A minibinder for hypoxanthine phosphoribosyltransferase

The target is hypoxanthine phosphoribosyltransferase from Candidatus Coatesbacteria.

Target sequence: MNSNIKIKLALDRDAIHQRVNEMGRDISADFKGKDFLLVGVLKGSVCFIADLMRALEVPYTLDFIGVSTYREGTTPSGRVEITYDLQSNFKDRDLLIVEDIVDTGITLDYLLGQLKVRGAKSIAVATLLNKKERRKIDVKTDYVGFEVENKFYVGYGLDYKGMYRHLPFLATLEN

Starting binder sequence: NEDREEFKNFTRQLLEVAQKSGDLYTMSPVALSARQVLTPEEVQAMLDENFTPEHKAHIERYLRR

Predicted structure:
């Protein structure tokens, strides 16, 4: 399509690892004494949650939730569909949602509302990347790895056409 | 097709990023991506052009698994 796309390093392996370990310590301090459910949002959070769970110093139960944006017609309706639901009983549980990136906030807002209505005691959010420029809905982000520019990111769980999720660093695709 | 040429260009650029890092654990995953879009001859040429003999040997062992 466009041969002018440039790939640039955004966050190297060591920067990501250091920041995830810091987040793990911060979360551990805040969640001390809680028995909480650690919830990865599939598929993009896969690398982040794998490193984060190994950085946590408090007990937890791991689970996952998968979502997609419902599309009828040409415009996103803001409707989100759960495609893989939590397998754990989370009623009256403290939850920590783990995202790869929050940009518009639409998906996250849906998840927070849904899980609250379904009986979660509390819900906190950890995101590796926070793309505030793309924000359409105010949503809480209790733990943020990096504040990032409005660019397209690949690596460390984030893909382009199914490729590059496995890379241990984050890069941007730029025109 | 167009996707193949696009990914070939991206792979070349990713190899440059990895080479600058000097980190074998960064280089090997990028080299693995090359095998998905490049011929064996193209992969070998990129390894020869971008890596020291030591790093190339490590990557080549990784890719043969």
């Amino acid at each position: 399509m466009n041969s002018n796309i440039k790939i640039k390093l955004a966050l190297d392996r060591d920067a990501i690892h250091q920041r995830v370990n810091e987040m793990g310590r911060d979360i551990s301090a805040d969640f001390k004494g809680k028995d909480f459910l650690l919830v990865g949002v599939l598929k993009g959070s896969v690398c982040f949650i794998a490193d984060l769970m190994r950085a946590l110093e408090v007990p937890y139960t791991l689970d996952f939730i998968g979502v997609s944006t419902y599309r009828e017609g040409t415009t996103p309706s803001g409707r989100v569909e759960i495609t893989y639901d939590l397998q754990s009983n989370f009623k009256d549980r403290d939850l920590l949602i783990v995202e790869d990136i929050v940009d518009t906030g639409i998906t996250l807002d849906y998840l927070l509302g849904q899980l609250k209505v379904r009986g979660a005691k509390s819900i906190a959010v950890a995101t590796l990347l926070n793309k505030k420029e793309r924000r359409k809905i105010d949503v809480k982000t209790d733990y943020v790895g990096f504040e990032v520019e409005n660019k397209f990111y690949v690596g460390y769980g984030l893909d382009y056409k199914g490729m590059y999720r496995h890379l241990p660093f984050l890069a941007t695709l730029e025109n | 097709n167009e996707d193949r040429e696009e990914f070939k260009n991206f792979t070349r650029q990713l190899l440059e990023v990895a080479q600058k890092s000097g980190d074998l654990y960064t280089m090997s995953p990028v080299a693995l991506s090359a095998r998905q879009v490049l011929t064996p001859e193209e992969v070998q040429a990129m390894l020869d052009e971008n890596f020291t003999p030591e790093h190339k040997a490590h990557i080549e062992r990784y890719l043969r698994r």

Every structure and binding outcome described here is predicted by computation, and none has been measured.

Step 1. The swaps E2M/F7I/V17R/D23Q are predicted to weaken binding greatly, so the starting design remains the reference. In that design, F7 on the binder's first helix lies against target Y160, K161, M163 and Y164, and V17 meets target L9 and F169. In the loops, D23 forms a salt bridge with target R13, while E2 only grazes target M1. The variant cannot be placed reliably on the target. Losing a ring, adding charge at a nonpolar contact and removing an ion pair could each contribute.

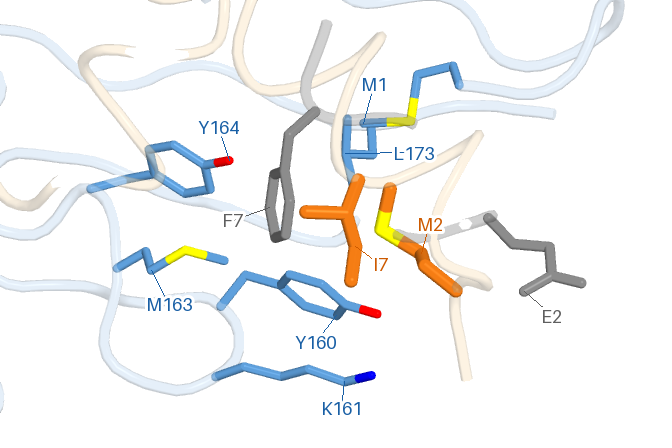
F7I and E2M with target M1, Y160, K161, M163 and Y164, showing old side chains in gray, new ones in orange and target residues in blue. The close-ups each come from a single predicted structure, whose polar contacts are dashed; a bond that most other predictions lack is treated as absent in the text.

Step 2. With T26S, predicted affinity is lower, and the swap is dropped. T26, on the binder's second helix, rests against target F169. Serine keeps the hydroxyl but lacks the methyl group, which may help cover that ring in this setting. The variant has no dependable bound model in which to check the idea.

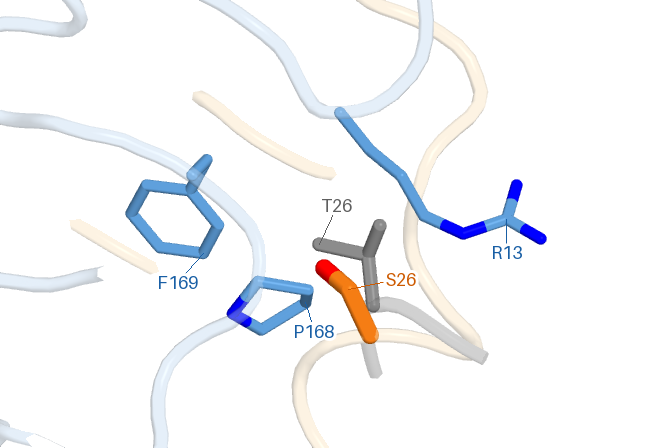
T26S overlaid on the reference pose, with target R13, P168 and F169.

Step 3. Predicted affinity rises sharply with F10I, which becomes the reference. Both side chains reach from the first helix to target I5, I7, Y160 and Y164, but their neighbors gain contacts. Binder E6 now touches target I5, and both T11 and the backbone of F7 form hydrogen bonds to target Y164. The smaller, branched isoleucine probably lets the helix settle more closely on this hydrophobic patch.

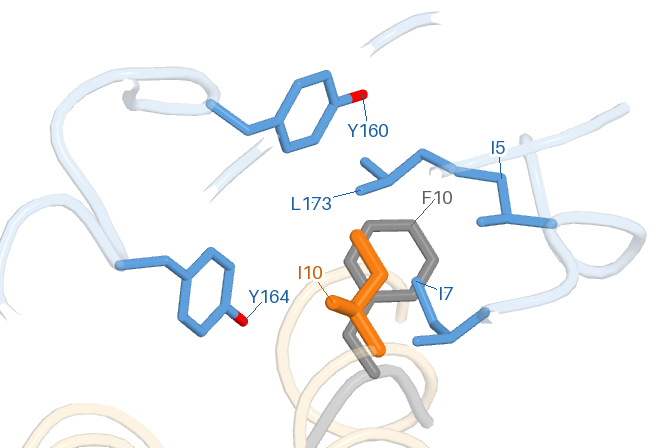
F10I among target I5, I7, Y160, Y164 and L173.

Step 4. L14F is predicted to weaken binding and is set aside. The leucine, on the first helix, contacts target I7, Y164, L167 and F169. Phenylalanine keeps these partners and adds target A171, so the contacts alone do not explain the loss. The rigid ring may be awkward to accommodate among the surrounding side chains.

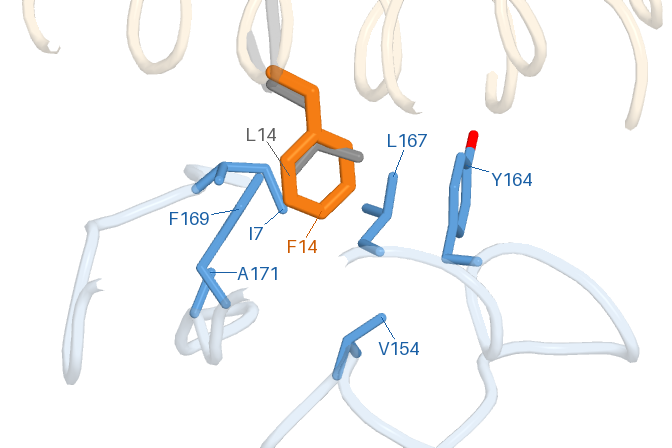
L14F with target I7, Y164, L167, F169 and A171.

Step 5. Predicted affinity falls with S33E, and serine stays. From the second helix, S33 touches target Y164 and makes a hydrogen bond to target H166. Glutamate lies against target M163, Y164 and H166 without that bond, and binder Q36 loses its contact with M163. A short hydroxyl side chain seems to suit this spot better than a longer, charged one.

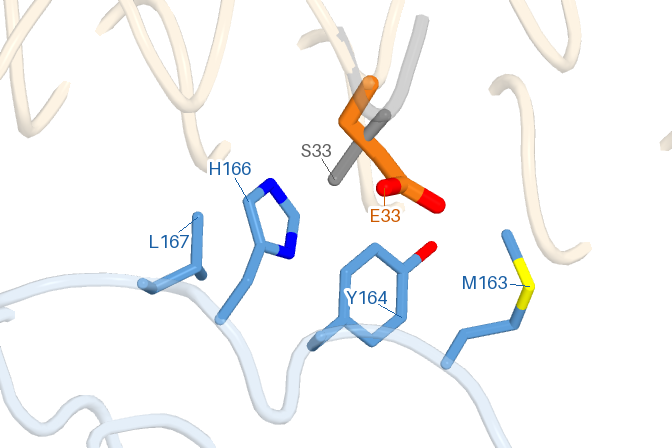
S33E beside target M163, Y164 and H166.

Step 6. For E6K/F7H/I10R/Y25F, predicted affinity is far lower, and the reference stands. No reliable complex emerges. Lysine reverses the charge that pairs binder E6 with target K161, histidine makes the ring at position 7 more polar, and arginine brings a charge to the hydrophobic site of I10. Binder Y25 only brushes target R13 and P168 beforehand. Burying arginine is a plausible cause, though the swaps cannot be judged separately.

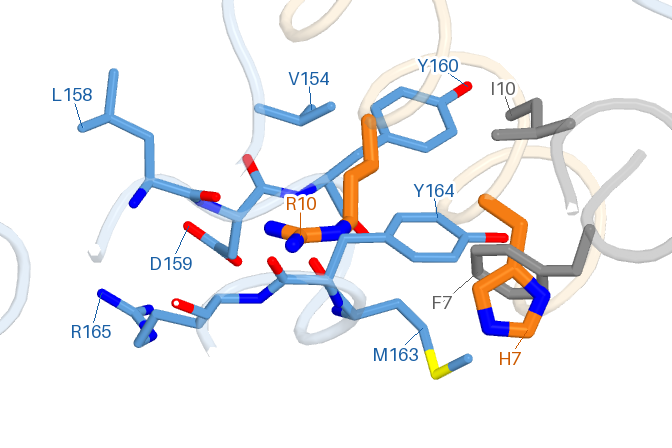
I10R and F7H overlaid on the reference pose, with target V154, Y160, M163 and Y164.

Step 7. E6Q leaves predicted affinity about the same and is not adopted. On the first helix, E6 touches target I5 and Y160, with a hydrogen bond to Y160 and a salt bridge to K161. Glutamine gives up both bonds and lies against target N2 and I5, while binder Q13 loses contact with target K6. The glutamate's bonds appear to bring little net benefit, perhaps because water competes for them.

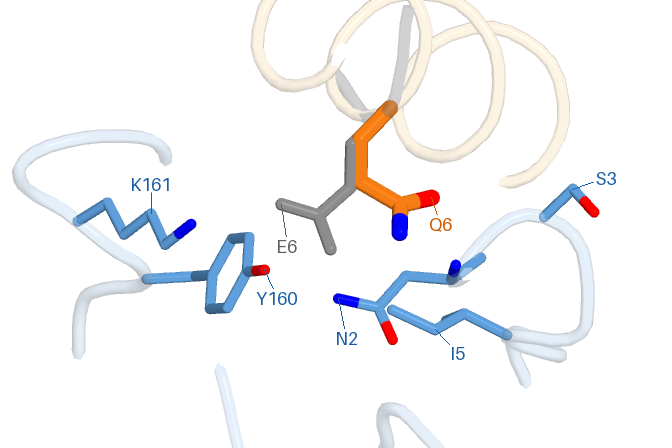
E6Q near target N2, I5, Y160 and K161.

Step 8. With I10M, predicted affinity decreases steeply, so isoleucine is retained. Methionine meets the same target residues, I5, I7, Y160 and Y164, and extends to L173. Being hydrophobic and reaching further are evidently not enough. The likely difference is shape, since a long, flexible chain gives up more freedom on binding and may not seat the helix as compact isoleucine does.

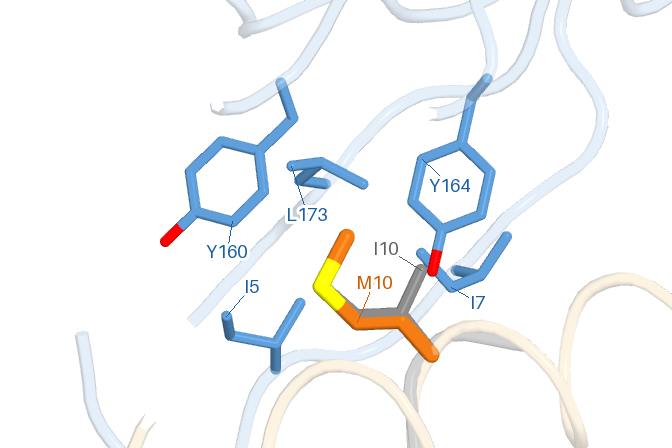
I10M among target I5, I7, Y160, Y164 and L173.

Step 9. F7Y is predicted to weaken binding and goes no further. Phenylalanine spans target Y160, K161, M163 and Y164, whereas tyrosine keeps only M163 and loses the backbone hydrogen bond to Y164. The added hydroxyl needs room and a polar partner, and it may push the ring out of place.

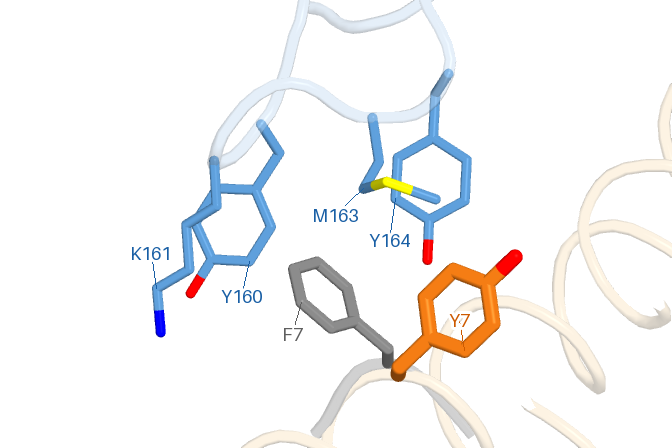
F7Y with target Y160, K161, M163 and Y164.

Step 10. Predicted affinity falls sharply with F7Q/I10F/Q19L/P29H, and the set is discarded. Binder Q7 retains only target K161, while F10 spreads to residues including target F152, V154 and L173. On the second helix, H29 keeps the proline's backbone hydrogen bond to target H166, and position 19 has no lasting target contact in either form. Binder V17 gains target F169 as L14 loses it, suggesting a shifted first helix. Undoing the swap from step 3 probably contributes, but its share is not isolated.

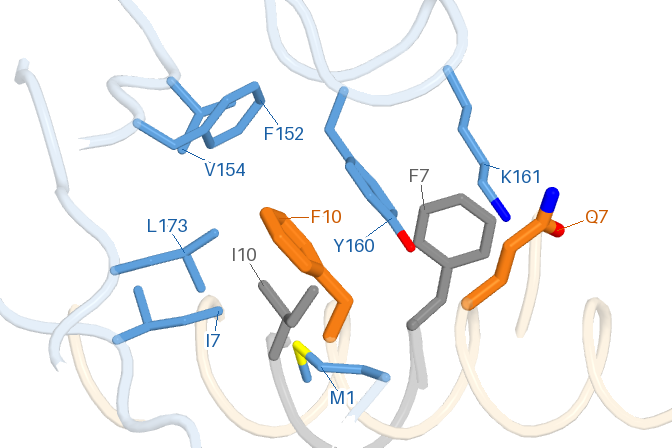
I10F and F7Q with target I7, F152, V154, Y160, K161 and L173.

Step 11. E6P/T11I/Q36H/V37T gives lower predicted affinity, leaving the reference unchanged. Binder P6 makes no stable contact with the target, and I11 lacks the hydroxyl that bonded to target Y164. Binder F7 also loses its hold on Y164, and D3 its salt bridge with target K161. Positions 36 and 37 meet target M163 much as before. The losses cluster around the start of the first helix, where either the proline or the missing hydroxyl could disturb the fit.

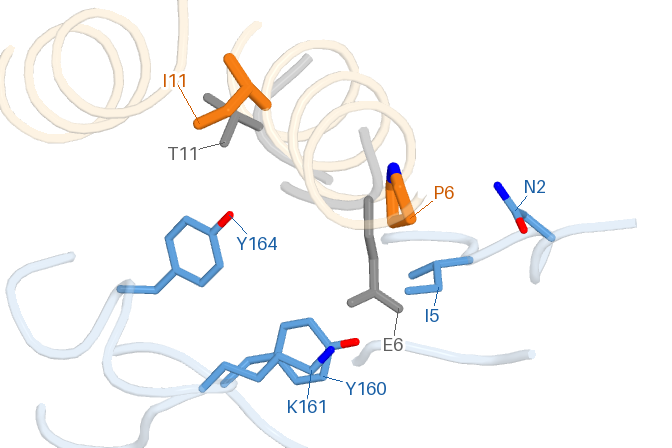
E6P and T11I near target I5, Y160, K161 and Y164.

Step 12. Predicted affinity decreases with F7A, so phenylalanine stays. Alanine only skims target M163 and Y164, losing the ring's contacts with Y160 and K161 along with the backbone hydrogen bond. Binder Q36 also parts from target M163. Together with step 9, this suggests that the site favors a large ring without a polar tip.

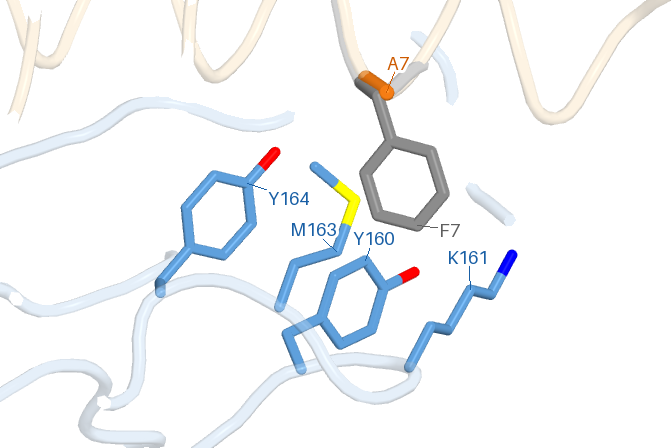
F7A with target Y160, K161, M163 and Y164.

Step 13. D23G is predicted to weaken binding severely and is rejected. The aspartate, in the loop between the binder's first two helices, pairs with target R13, and with glycine the binder's placement becomes uncertain. The salt bridge may be an anchor, although glycine could also loosen the loop that aligns the helices.

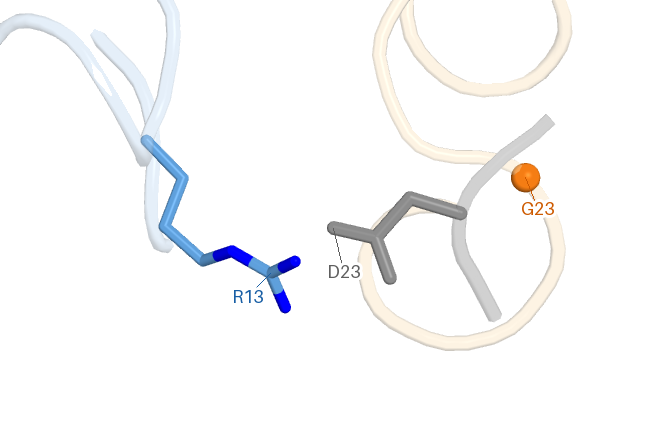
D23G with target R13.

Step 14. With E6L, predicted affinity is essentially unchanged, and the reference keeps glutamate. Leucine touches target Y160 but can form neither the hydrogen bond to it nor the salt bridge to target K161. As in step 7, these polar links look dispensable.

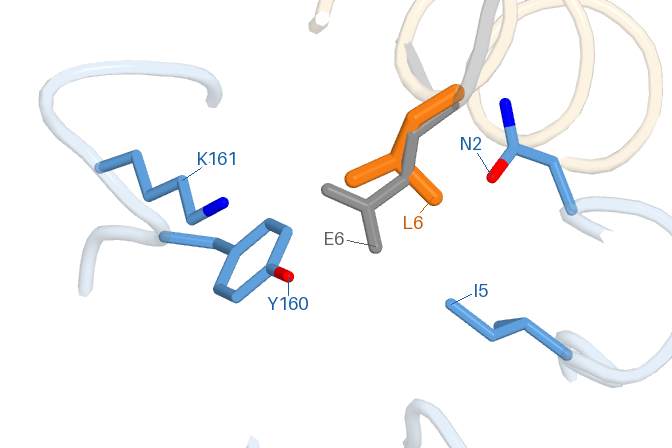
E6L near target N2, I5, Y160 and K161.

Step 15. Predicted affinity is much lower for I10D, which is not kept. Isoleucine nestles among target I5, I7, Y160 and Y164, whereas the aspartate variant finds no well-defined binding position. Stripping water from a carboxylate to bury it among such residues is costly, and that probably accounts for the result.

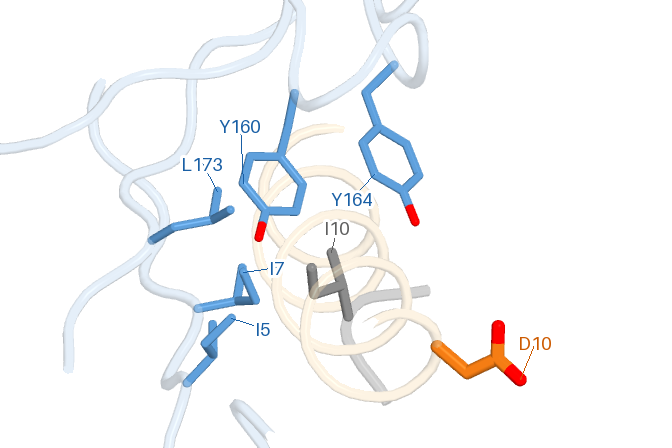
I10D overlaid on the reference pose, with target I5, I7, Y160 and Y164.

Step 16. L14F/T26S/P29H/H55Q is predicted to strengthen binding, and all four swaps join I10 in the reference. Binder F14 adds target V154 and A171 to the leucine's partners, and S26 still meets target F169. H29 preserves the contact with target P168 and the backbone hydrogen bond to H166, and now also lies against H166. Position 55, on the fourth helix, makes no lasting target contact. Binder V17, Y25 and V37 gain packing against target I7, P168 and M163, respectively. L14F and T26S each lower predicted affinity alone, though T26S is tested only before F10I, so context appears to matter. The smaller serine might make room for the ring, but no variant isolates that pair.

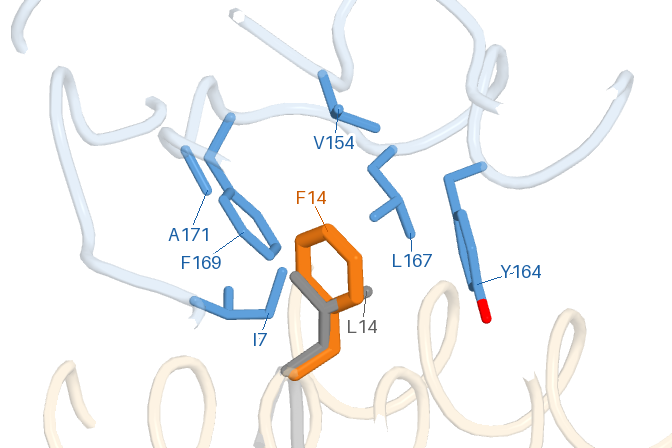
L14F with target I7, V154, Y164, L167, F169 and A171.

Step 17. Predicted affinity increases with L38A, and the swap is carried forward. Neither side chain at this binder loop position has a steady partner on the target, and neighboring V37 loses its contact with target M163. The contacts do not explain the gain, which may arise within the binder's own fold.

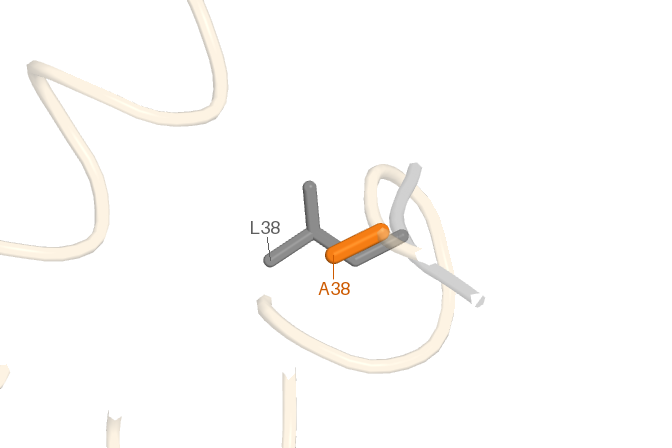
L38A in the binder, with no target residue near enough to be drawn.

Step 18. With D23E/Y25W/V30M/S33F, predicted affinity falls a long way, and the reference holds. Binder E23 keeps the salt bridge to target R13, but W25 loses that residue and retains only target P168. M30 trades target L167 and F169 for Y164, and F33 cannot make the serine's hydrogen bond to target H166. Binder H29 also loses its backbone bond to H166, and S26 leaves target F169. The combined bulk may displace the second helix, though no single swap can be blamed.

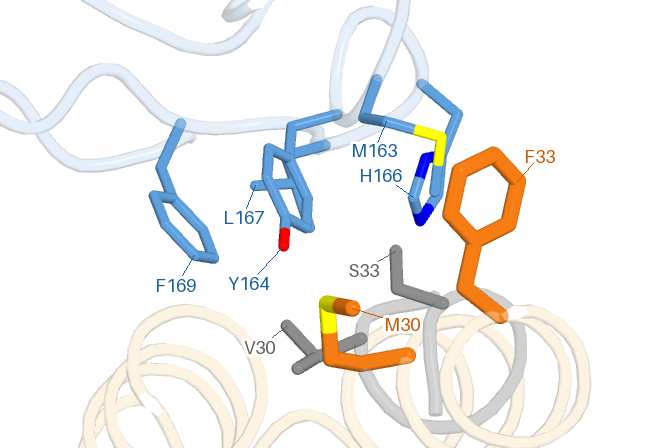
S33F and V30M with target M163, Y164, H166, L167 and F169.

The best design overall is the reference from step 17. It carries F10I/L14F/T26S/P29H/L38A/H55Q, its interface is modelled with confidence, and its predicted affinity is far higher than that of the starting design.

Final binder sequence: NEDREEFKNITRQFLEVAQKSGDLYSMSHVALSARQVATPEEVQAMLDENFTPEQKAHIERYLRR

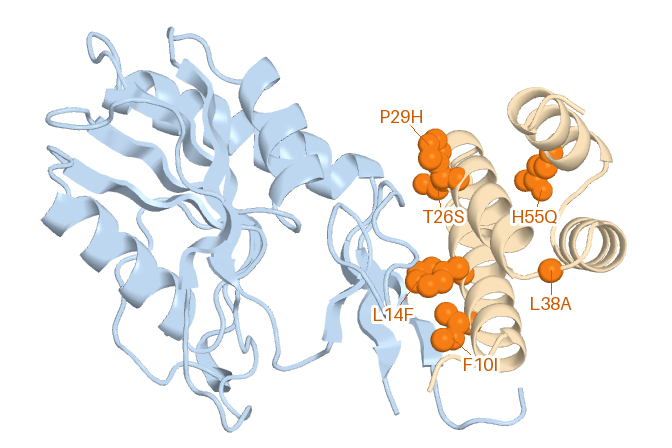
The whole final complex, with the target in pale blue, the binder in pale orange and side chains that differ from the start as orange spheres.

The predictions favor a first helix that fits closely against the hydrophobic surface formed by target I5, I7, Y160 and Y164. Binder position 10 does best with compact, branched isoleucine, and position 7 with phenylalanine. Position 14 takes a large nonpolar side chain, with phenylalanine favored only in the company of S26, H29 and Q55. Binder T11 supplies a hydrogen bond to target Y164, and Q13 bonds to the backbone of target I5 and I7, though neither is tested alone. Position 6 tolerates glutamine or leucine.

Beyond that helix, the predictions favor aspartate at binder position 23, facing target R13, a small hydrogen-bonding side chain at 33, facing target H166, and alanine over leucine at 38. They argue against charge, methionine or phenylalanine at position 10, a missing or hydroxylated ring at 7, glycine at 23, and enlarging several side chains together along the second helix.